The surface this binder covers is mostly β-strand, flanked by loops and a short stretch of helix. It mixes charged and polar side chains with a few nonpolar ones. The target is a BON domain protein from Planctomycetota, and the binder is an antibody Fv.

Target sequence: MFGNQVSDKDLQRKVDRTMERTGVNSQAKVKARVVNGTVELSGALQYENQRRPILKVIRSIQGVQRVNDLMACPPKPKRTDA

Starting design: VH: QVQLQESGPGLVKPSETLSLTCTVSGFSISFGSWHWVRQAPGKGLEWLGVIWSEGNTYYNTPFTSRLTISVDTSKNQFSLKLSSVTAADTAVYYCARQYESYFDHWGQGTLVTVSS VL: EIVLTQSPDFQSVTPKEKVTITCRASQSVSSRLHWYQQKPDQSPKLLIKHATTLASGIPSRFSGSGSGTDFTLTINSLEAEDAATYYCQQTNYFPFTFGQGTKLEIK

Computed backbone of the complex, before any changes:
Amino acid sequence: MFGNQVSDKDLQRKVDRTMERTGVNSQAKVKARVVNGTVELSGALQYENQRRPILKVIRSIQGVQRVNDLMACPPKPKRTDA
Amino acid sequence: QVQLQESGPGLVKPSETLSLTCTVSGFSISFGSWHWVRQAPGKGLEWLGVIWSEGNTYYNTPFTSRLTISVDTSKNQFSLKLSSVTAADTAVYYCARQYESYFDHWGQGTLVTVSS
Amino acid sequence: EIVLTQSPDFQSVTPKEKVTITCRASQSVSSRLHWYQQKPDQSPKLLIKHATTLASGIPSRFSGSGSGTDFTLTINSLEAEDAATYYCQQTNYFPFTFGQGTKLEIK
């Protein structure tokens, strides 16, 4: 049997430390909450390309069973021929 | 068994404020994100805005000056206020919970009529 | 804002026939496109999430396909209870938007 059951409190602390260390929670105004082994991510992204790195960081934390991505991005800018 | 239920006056006079409350049961509103959607009679669905459990909001562009969404965690409720209403605001108003990127639970809807 | 255009607006169909409803997005919404069924005087009900995944409790005659800008909802072997209005929804960008709806009636 690999791993142990990580309490939501313990997982919350790991997630909080990881987000502080990586700067995720300050740069994207993203908040994470742990519910039954699921990490809920909330808040507004500044740019869509922030989503994948944030998900990768959170999914890499030992004990995370599922990620519930509630984040959303402001409207996509009109394309310009730049 | 998450359940959402809209409540509030069904008739509002023009220029006044439409005010609705969504009561959530079976799930804590301290988590997740919570939405308002409306549907004018015979028309399609129109997204109004969202509130995250920590109180941050995002509103659909036409409503940014008139719409306020708020949350009351002690009552497990979130609310909508739409100021300066006209007949164009007559609609069925739905509250909804977002799970991942989709809405997995909707309230039953409540009709609000704006009329003199 | 992302405009979702459904086709057709309305269709009268015979039971047991196959029905195809399309949703075209004005810009890519990746797979953050969902389908809802709304019967008269009811709230919308989730049918398909993330373009292709059947929601819990939904009959297997419903399926979804597509990604990016072109999406399809298919009802294989229509039943009388499937008479409803169908909406696509994108949740990739704010504001979240819905298609204008496709009303299905039974002949």

Numbering runs sequentially along each chain shown, and binder residues are marked heavy-chain or light-chain. The structures and binding effects described here may be plausible, but all are computed rather than measured.

In the starting model, CDR-H1 meets target Arg33, Val35 and Glu40, CDR-H2 covers Ser42 and Gly43, and CDR-H3 lies against Asn68 and Leu70. CDR-L1 faces target Glu48, Arg51 and Asp69, while CDR-L3 rests on Ala72 and Cys73. Each variant is made from, and compared with, the baseline: the best design so far.

## Light-chain R32K

Does the binder bind the target better with light-chain R32K? No, it is predicted to bind worse. Light-chain Arg32, in CDR-L1, forms salt bridges with target Glu48 and Asp69 and lies against Arg51 despite their like charges. Lysine keeps the charge but lacks the broad, flat guanidinium group, which may be what suits this cluster. The variant cannot be placed reliably on the target, so its contacts are unknown.

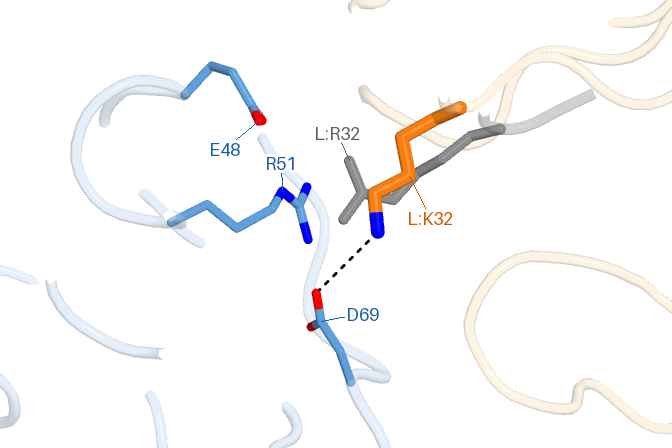
Light-chain R32K beside target Glu48, Arg51 and Asp69, with the old side chain gray, the new one orange and target residues blue. In every panel, a dashed line is a polar contact in that particular model; some don't hold up in repeat predictions, and the text doesn't count them.

## Heavy-chain S101G

Does heavy-chain S101G make this binder stickier? Yes, it is predicted to be stickier, and the mutation joins the baseline. Serine and glycine alike only graze target Asp69 from this CDR-H3 position, so the contacts do not explain the gain. Glycine's backbone freedom may let the loop settle more comfortably.

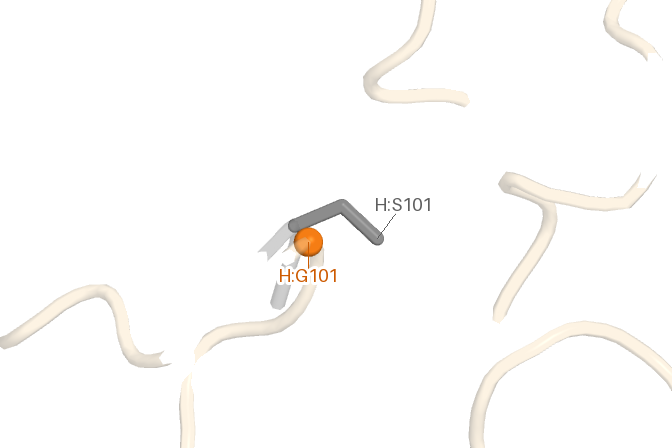
Heavy-chain S101G, with no target residue near enough to be drawn.

## Light-chain N92D

Does the light-chain N92D variant bind more tightly than the baseline? No, less tightly, according to the prediction. Light-chain Asn92, in CDR-L3, hydrogen-bonds to target Glu48 and uses its backbone to bond with Arg51 and Cys73. Aspartate has a similar shape but replaces a hydrogen-bond donor with a negative charge, which Glu48 would probably repel. There is no dependable model of the new complex to confirm this.

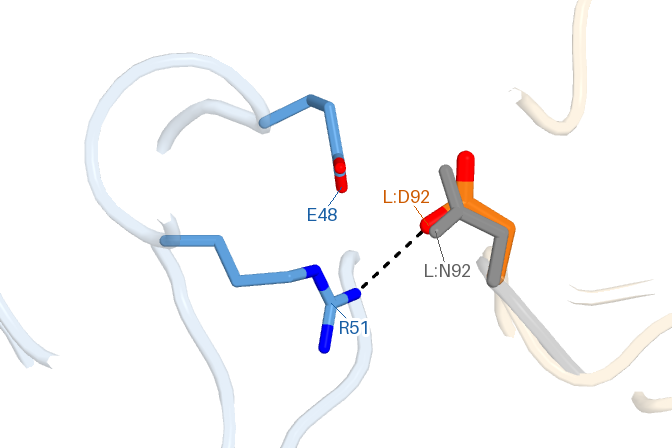
Light-chain N92D with target Glu48 and Arg51.

## Light-chain T91F

How would binding shift if the binder took on light-chain T91F? It is expected to weaken. Light-chain Thr91, in CDR-L3, only brushes target Met71. A nonpolar ring could in principle suit methionine, but phenylalanine is much bulkier than threonine and may crowd the neighboring loops. How this variant sits on the target is uncertain.

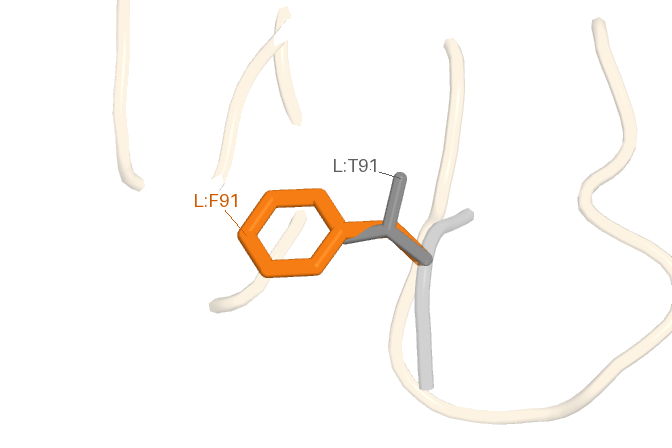
Light-chain T91F, with no target residue within drawing range.

## Heavy-chain Y99L

Does binding go up, go down or stay flat after heavy-chain Y99L? Predicted binding goes down sharply. In the baseline, heavy-chain Tyr99 of CDR-H3 rests on target Asn68 and hydrogen-bonds to Arg66. Leucine offers neither a flat ring nor a hydroxyl, so it probably matches this polar patch poorly, although the variant yields no trustworthy bound structure.

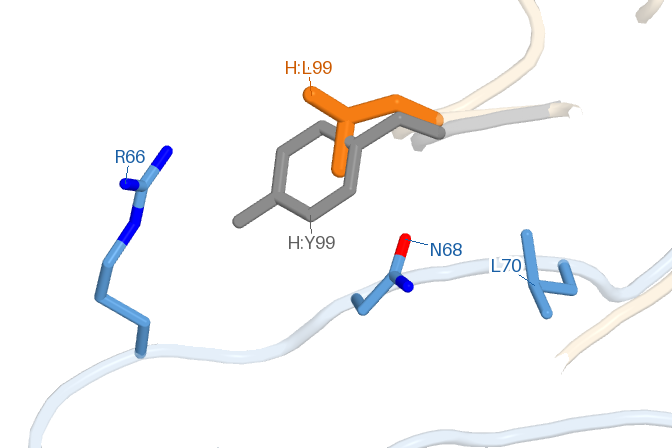
Heavy-chain Y99L, laid onto the earlier design's pose, with target Arg66, Asn68 and Leu70.

## Heavy-chain Q98R

Is the target bound better with heavy-chain Q98R? No, computed binding is far worse. Heavy-chain Gln98, also in CDR-H3, lies against target Leu70. Arginine brings extra length and a charge that would be costly to bury beside a leucine. Either could be responsible, and the variant's placement is too uncertain to tell.

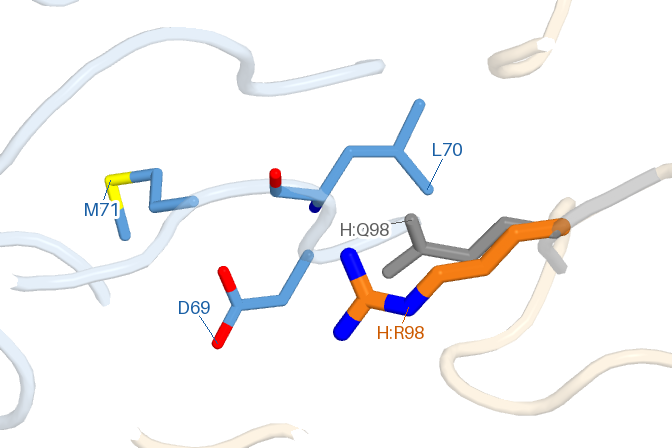
Heavy-chain Q98R, overlaid on the earlier design's pose, with target Asp69, Leu70 and Met71.

## Heavy-chain E100D

Does heavy-chain E100D make the binder stickier to the target? Yes, it is modelled as stickier, and the baseline now carries it alongside heavy-chain S101G. In CDR-H3, heavy-chain Glu100 forms a salt bridge with target Arg66 and bonds through its backbone to Asn68. Aspartate keeps the backbone bond, gives up the salt bridge and gains a hydrogen bond to the backbone of target Asp69. The shorter side chain seems well placed for that bond, enough to outweigh the lost bridge and the nearby negative charge of Asp69.

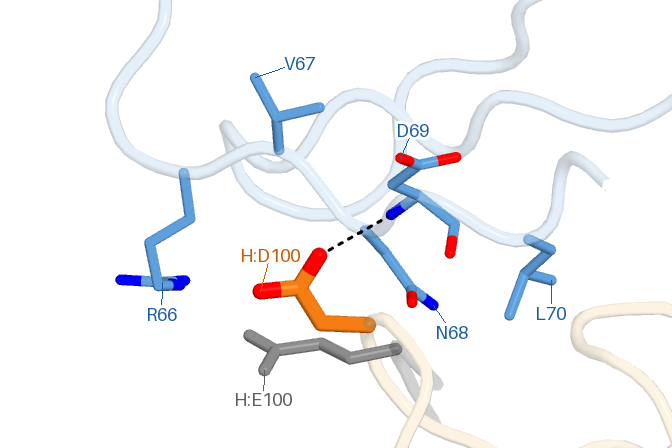
Heavy-chain E100D with target Arg66, Val67, Asn68, Asp69 and Leu70.

## Light-chain R32K on the current baseline

With CDR-H3 altered, does a light-chain R32K variant bind more tightly than the baseline? No, it is predicted to bind far less tightly. Like arginine, lysine lies against target Arg51 and forms a salt bridge with Asp69. Elsewhere, light-chain Asn92 loses its packing against target Glu48, heavy-chain Trp52 gains contact with target Gly43, and heavy-chain Asp100 is no longer close to the charge of target Asp69. These mixed changes do not explain so large a loss, but keeping the charge is evidently not enough.

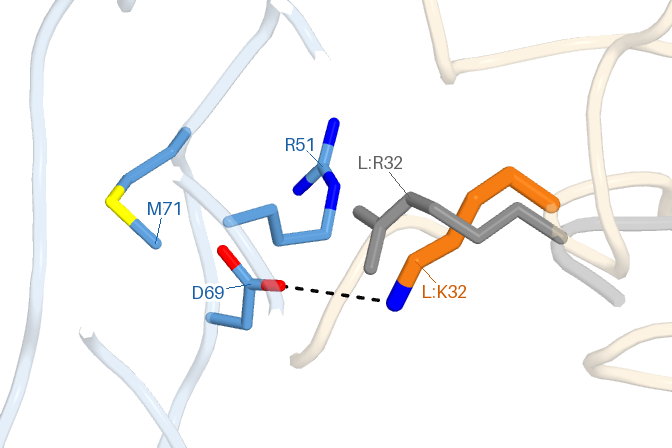
Light-chain R32K with target Arg51, Asp69 and Met71.

## Heavy-chain Q98L

How would heavy-chain Q98L shift binding? The prediction is that it would weaken. Leucine touches target Leu70 just as glutamine does, and heavy-chain Tyr58 gains contact with target Pro74. Pairing leucines looks favorable, so the contacts leave the loss unexplained. Glutamine's polar amide may help support the base of CDR-H3.

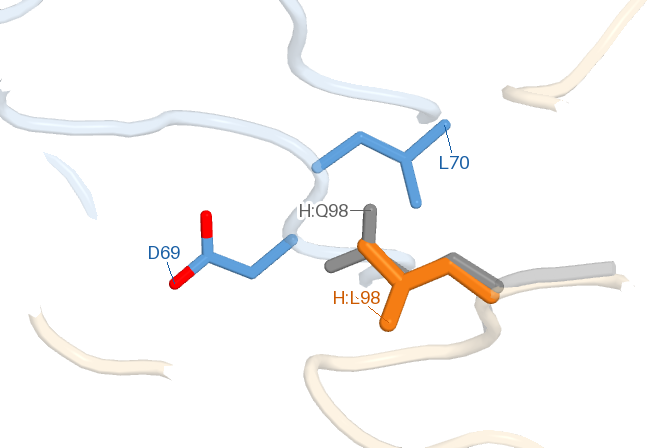
Heavy-chain Q98L with target Asp69 and Leu70.

## Heavy-chain Q98H

Up, down or flat: where does binding go after heavy-chain Q98H? Down, in the prediction. Histidine also keeps the contact with target Leu70, and the like-charge approach of heavy-chain Asp100 to target Asp69 disappears. Neither accounts for the decline. Since arginine, leucine and histidine all fall short, the position may need glutamine's combination of flexibility, polarity and neutral charge.

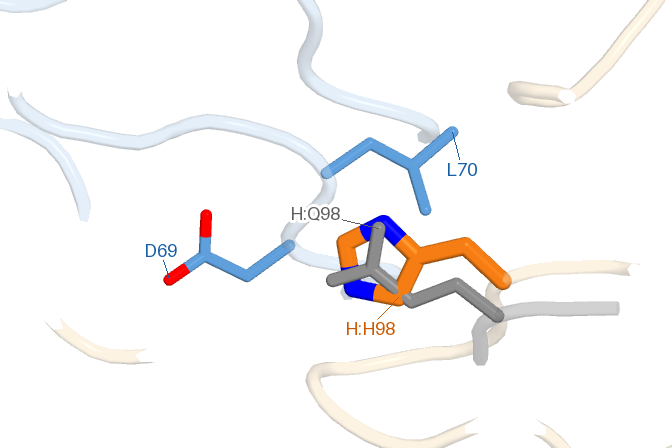
Heavy-chain Q98H with target Asp69 and Leu70.

## Light-chain Y93K

Does the antibody bind better with light-chain Y93K? No, its predicted binding is much worse. Light-chain Tyr93, in CDR-L3, presses against target Glu48 and Cys73. Lysine could in principle pair with the glutamate, but its thin, flexible chain probably cannot replace the ring's packing surface. No reliable binding arrangement emerges for this variant.

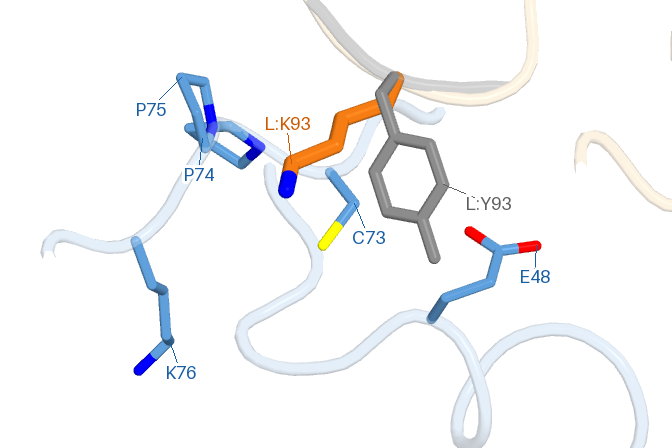
Light-chain Y93K, laid onto the earlier design's pose, with target Glu48, Cys73, Pro74, Pro75 and Lys76.

## Light-chain Y93N

Does light-chain Y93N make the antibody stickier? No, it is computed to be far less sticky. Asparagine is neutral and polar, but likely too small to cover target Glu48 and Cys73 as tyrosine does. Its contacts cannot be modelled with confidence. With charged and neutral replacements both faring badly, loss of the tyrosine ring is the simplest shared explanation.

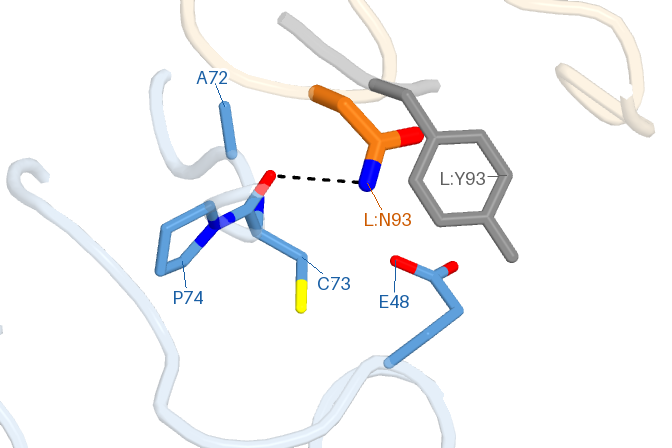
Light-chain Y93N with target Glu48, Ala72, Cys73 and Pro74.

## Heavy-chain Y99R

Does the heavy-chain Y99R variant hold the target more tightly than the baseline does? No, its predicted hold is looser. Tyrosine sits against target Asn68, whereas arginine only skims Asn68 and Leu70. Heavy-chain Trp52 gains contact with target Gly43, while light-chain Asn92 loses packing against target Glu48. Together with the leucine result, this suggests that a flat ring suits the surface at Asn68.

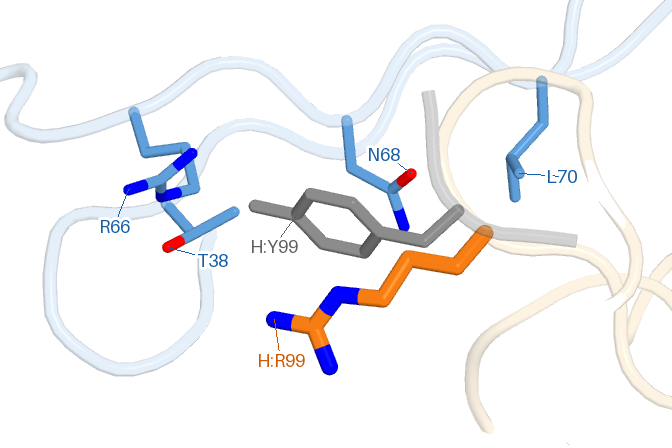
Heavy-chain Y99R with target Thr38, Arg66, Asn68 and Leu70.

## Heavy-chain S53Q

How would binding change if the binder took on heavy-chain S53Q? It is expected to strengthen, and the mutation enters the baseline. Heavy-chain Ser53, in CDR-H2, hydrogen-bonds to target Arg33. Glutamine keeps that bond, packs along Arg33 and also bonds to target Ser42, so its longer reach probably lets it link neighboring strands. Elsewhere, heavy-chain Trp52 gains contact with target Gly43, heavy-chain Asp100 eases away from the charge of target Asp69, and light-chain Asn92 loses packing against target Glu48.

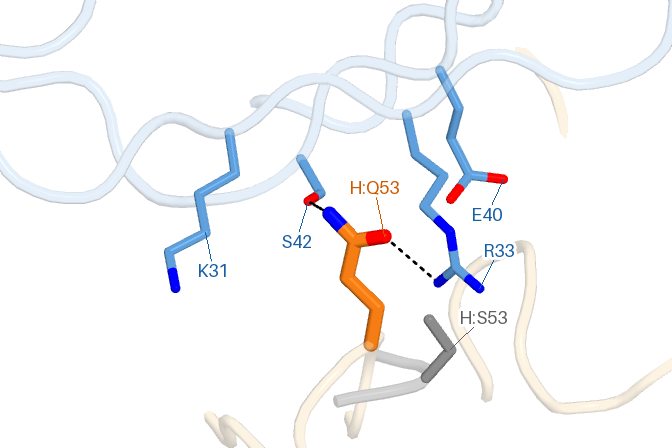
Heavy-chain S53Q with target Lys31, Arg33, Glu40 and Ser42.

## Light-chain F94L

Is binding up, down or flat after light-chain F94L? Computed binding is down. At this CDR-L3 position, both residues contact target Ala72 and form a backbone-to-backbone hydrogen bond with Cys73. The variant gains a bond from heavy-chain Trp52 to the backbone of target Leu70. However, light-chain Asn92 loses a hydrogen bond to target Arg51, and heavy-chain Asp100 again nears the charge of target Asp69. The smaller side chain may therefore weaken the interface indirectly.

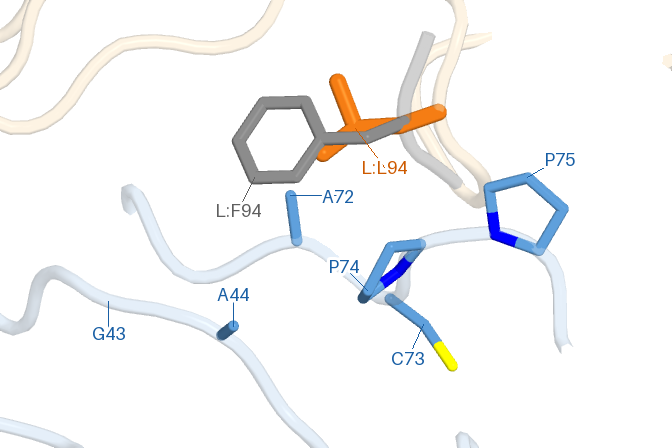
Light-chain F94L with target Gly43, Ala44, Ala72, Cys73, Pro74 and Pro75.

## Heavy-chain D100G

Does the binder do better against the target with heavy-chain D100G? No, it is predicted to bind far worse. Glycine preserves the backbone bond to target Asn68 but has no side chain to bond with the backbone of Asp69. Heavy-chain Gln53 also loses its bond to target Ser42, and heavy-chain Glu54 its salt bridge with target Lys31. Aspartate may thus be an anchor that helps seat CDR-H2 as well as CDR-H3.

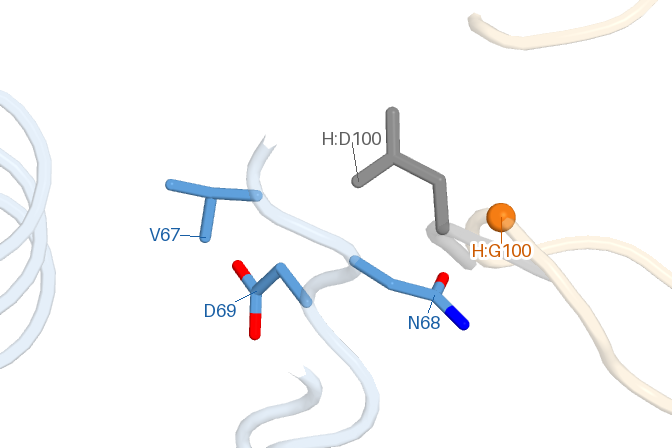
Heavy-chain D100G with target Val67, Asn68 and Asp69.

## Heavy-chain D100E

Does heavy-chain D100E, which restores the starting residue, make the binder stickier? No, it is modelled as much less sticky. The backbone bond to target Asn68 survives, but the bond to the Asp69 backbone is lost, as is the one between heavy-chain Gln53 and target Ser42. Glutamate carries the same charge as aspartate, so side-chain length appears to decide the result.

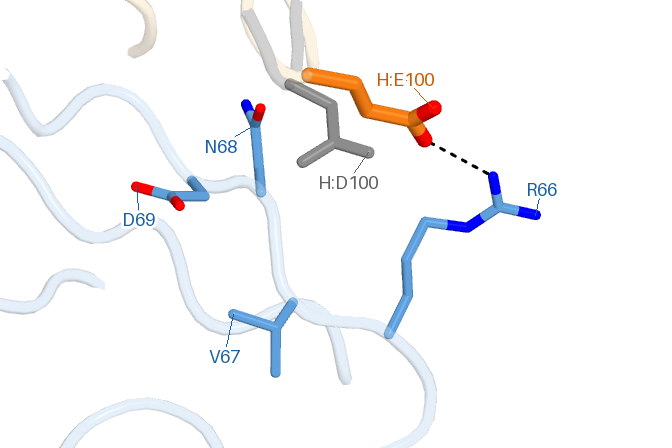
Heavy-chain D100E with target Arg66, Val67, Asn68 and Asp69.

## What this target wants

The best design of the series carries heavy-chain S53Q, E100D and S101G, with the light chain unchanged. It is predicted to bind far better than the start, and its interface is modelled with moderate confidence.

Final design: VH: QVQLQESGPGLVKPSETLSLTCTVSGFSISFGSWHWVRQAPGKGLEWLGVIWQEGNTYYNTPFTSRLTISVDTSKNQFSLKLSSVTAADTAVYYCARQYDGYFDHWGQGTLVTVSS VL: EIVLTQSPDFQSVTPKEKVTITCRASQSVSSRLHWYQQKPDQSPKLLIKHATTLASGIPSRFSGSGSGTDFTLTINSLEAEDAATYYCQQTNYFPFTFGQGTKLEIK

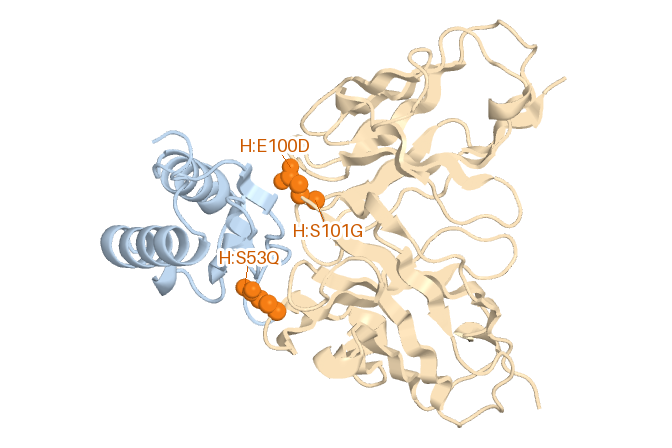
The whole final complex, with the target pale blue, the binder pale orange and the side chains that differ from the start as orange spheres.

Along target Asn68 to Leu70, the predictions favor a closely fitted CDR-H3. Heavy-chain Gln98 lays a neutral, polar side chain against Leu70, and heavy-chain Tyr99 sets a ring on Asn68. The short acid of heavy-chain Asp100 and the backbone of heavy-chain Gly101 both bond to the backbone of target Asp69. In CDR-H2, the long amide of heavy-chain Gln53 is favored for spanning target Arg33 and Ser42.

On the light chain, they favor Arg32 beside target Arg51 and Asp69, and the small Thr91 near target Met71. They also prefer the neutral hydrogen-bond donor of light-chain Asn92 facing target Glu48, and the aromatic rings of light-chain Tyr93 and Phe94 over target Glu48, Cys73 and Ala72. Heavy-chain Ser30, Phe31, Gly32, Trp52 and Glu54 and light-chain Phe96 also make contact, but no variant tests them.

The predictions argue against replacing the tested aromatic rings, adding a bulky ring at light-chain position 91, placing an acid beside target Glu48, or putting arginine against target Leu70. Even mutations that keep the charge can be costly, as light-chain R32K and heavy-chain D100E show, so this surface appears to select for the length and shape of a side chain as well as its charge.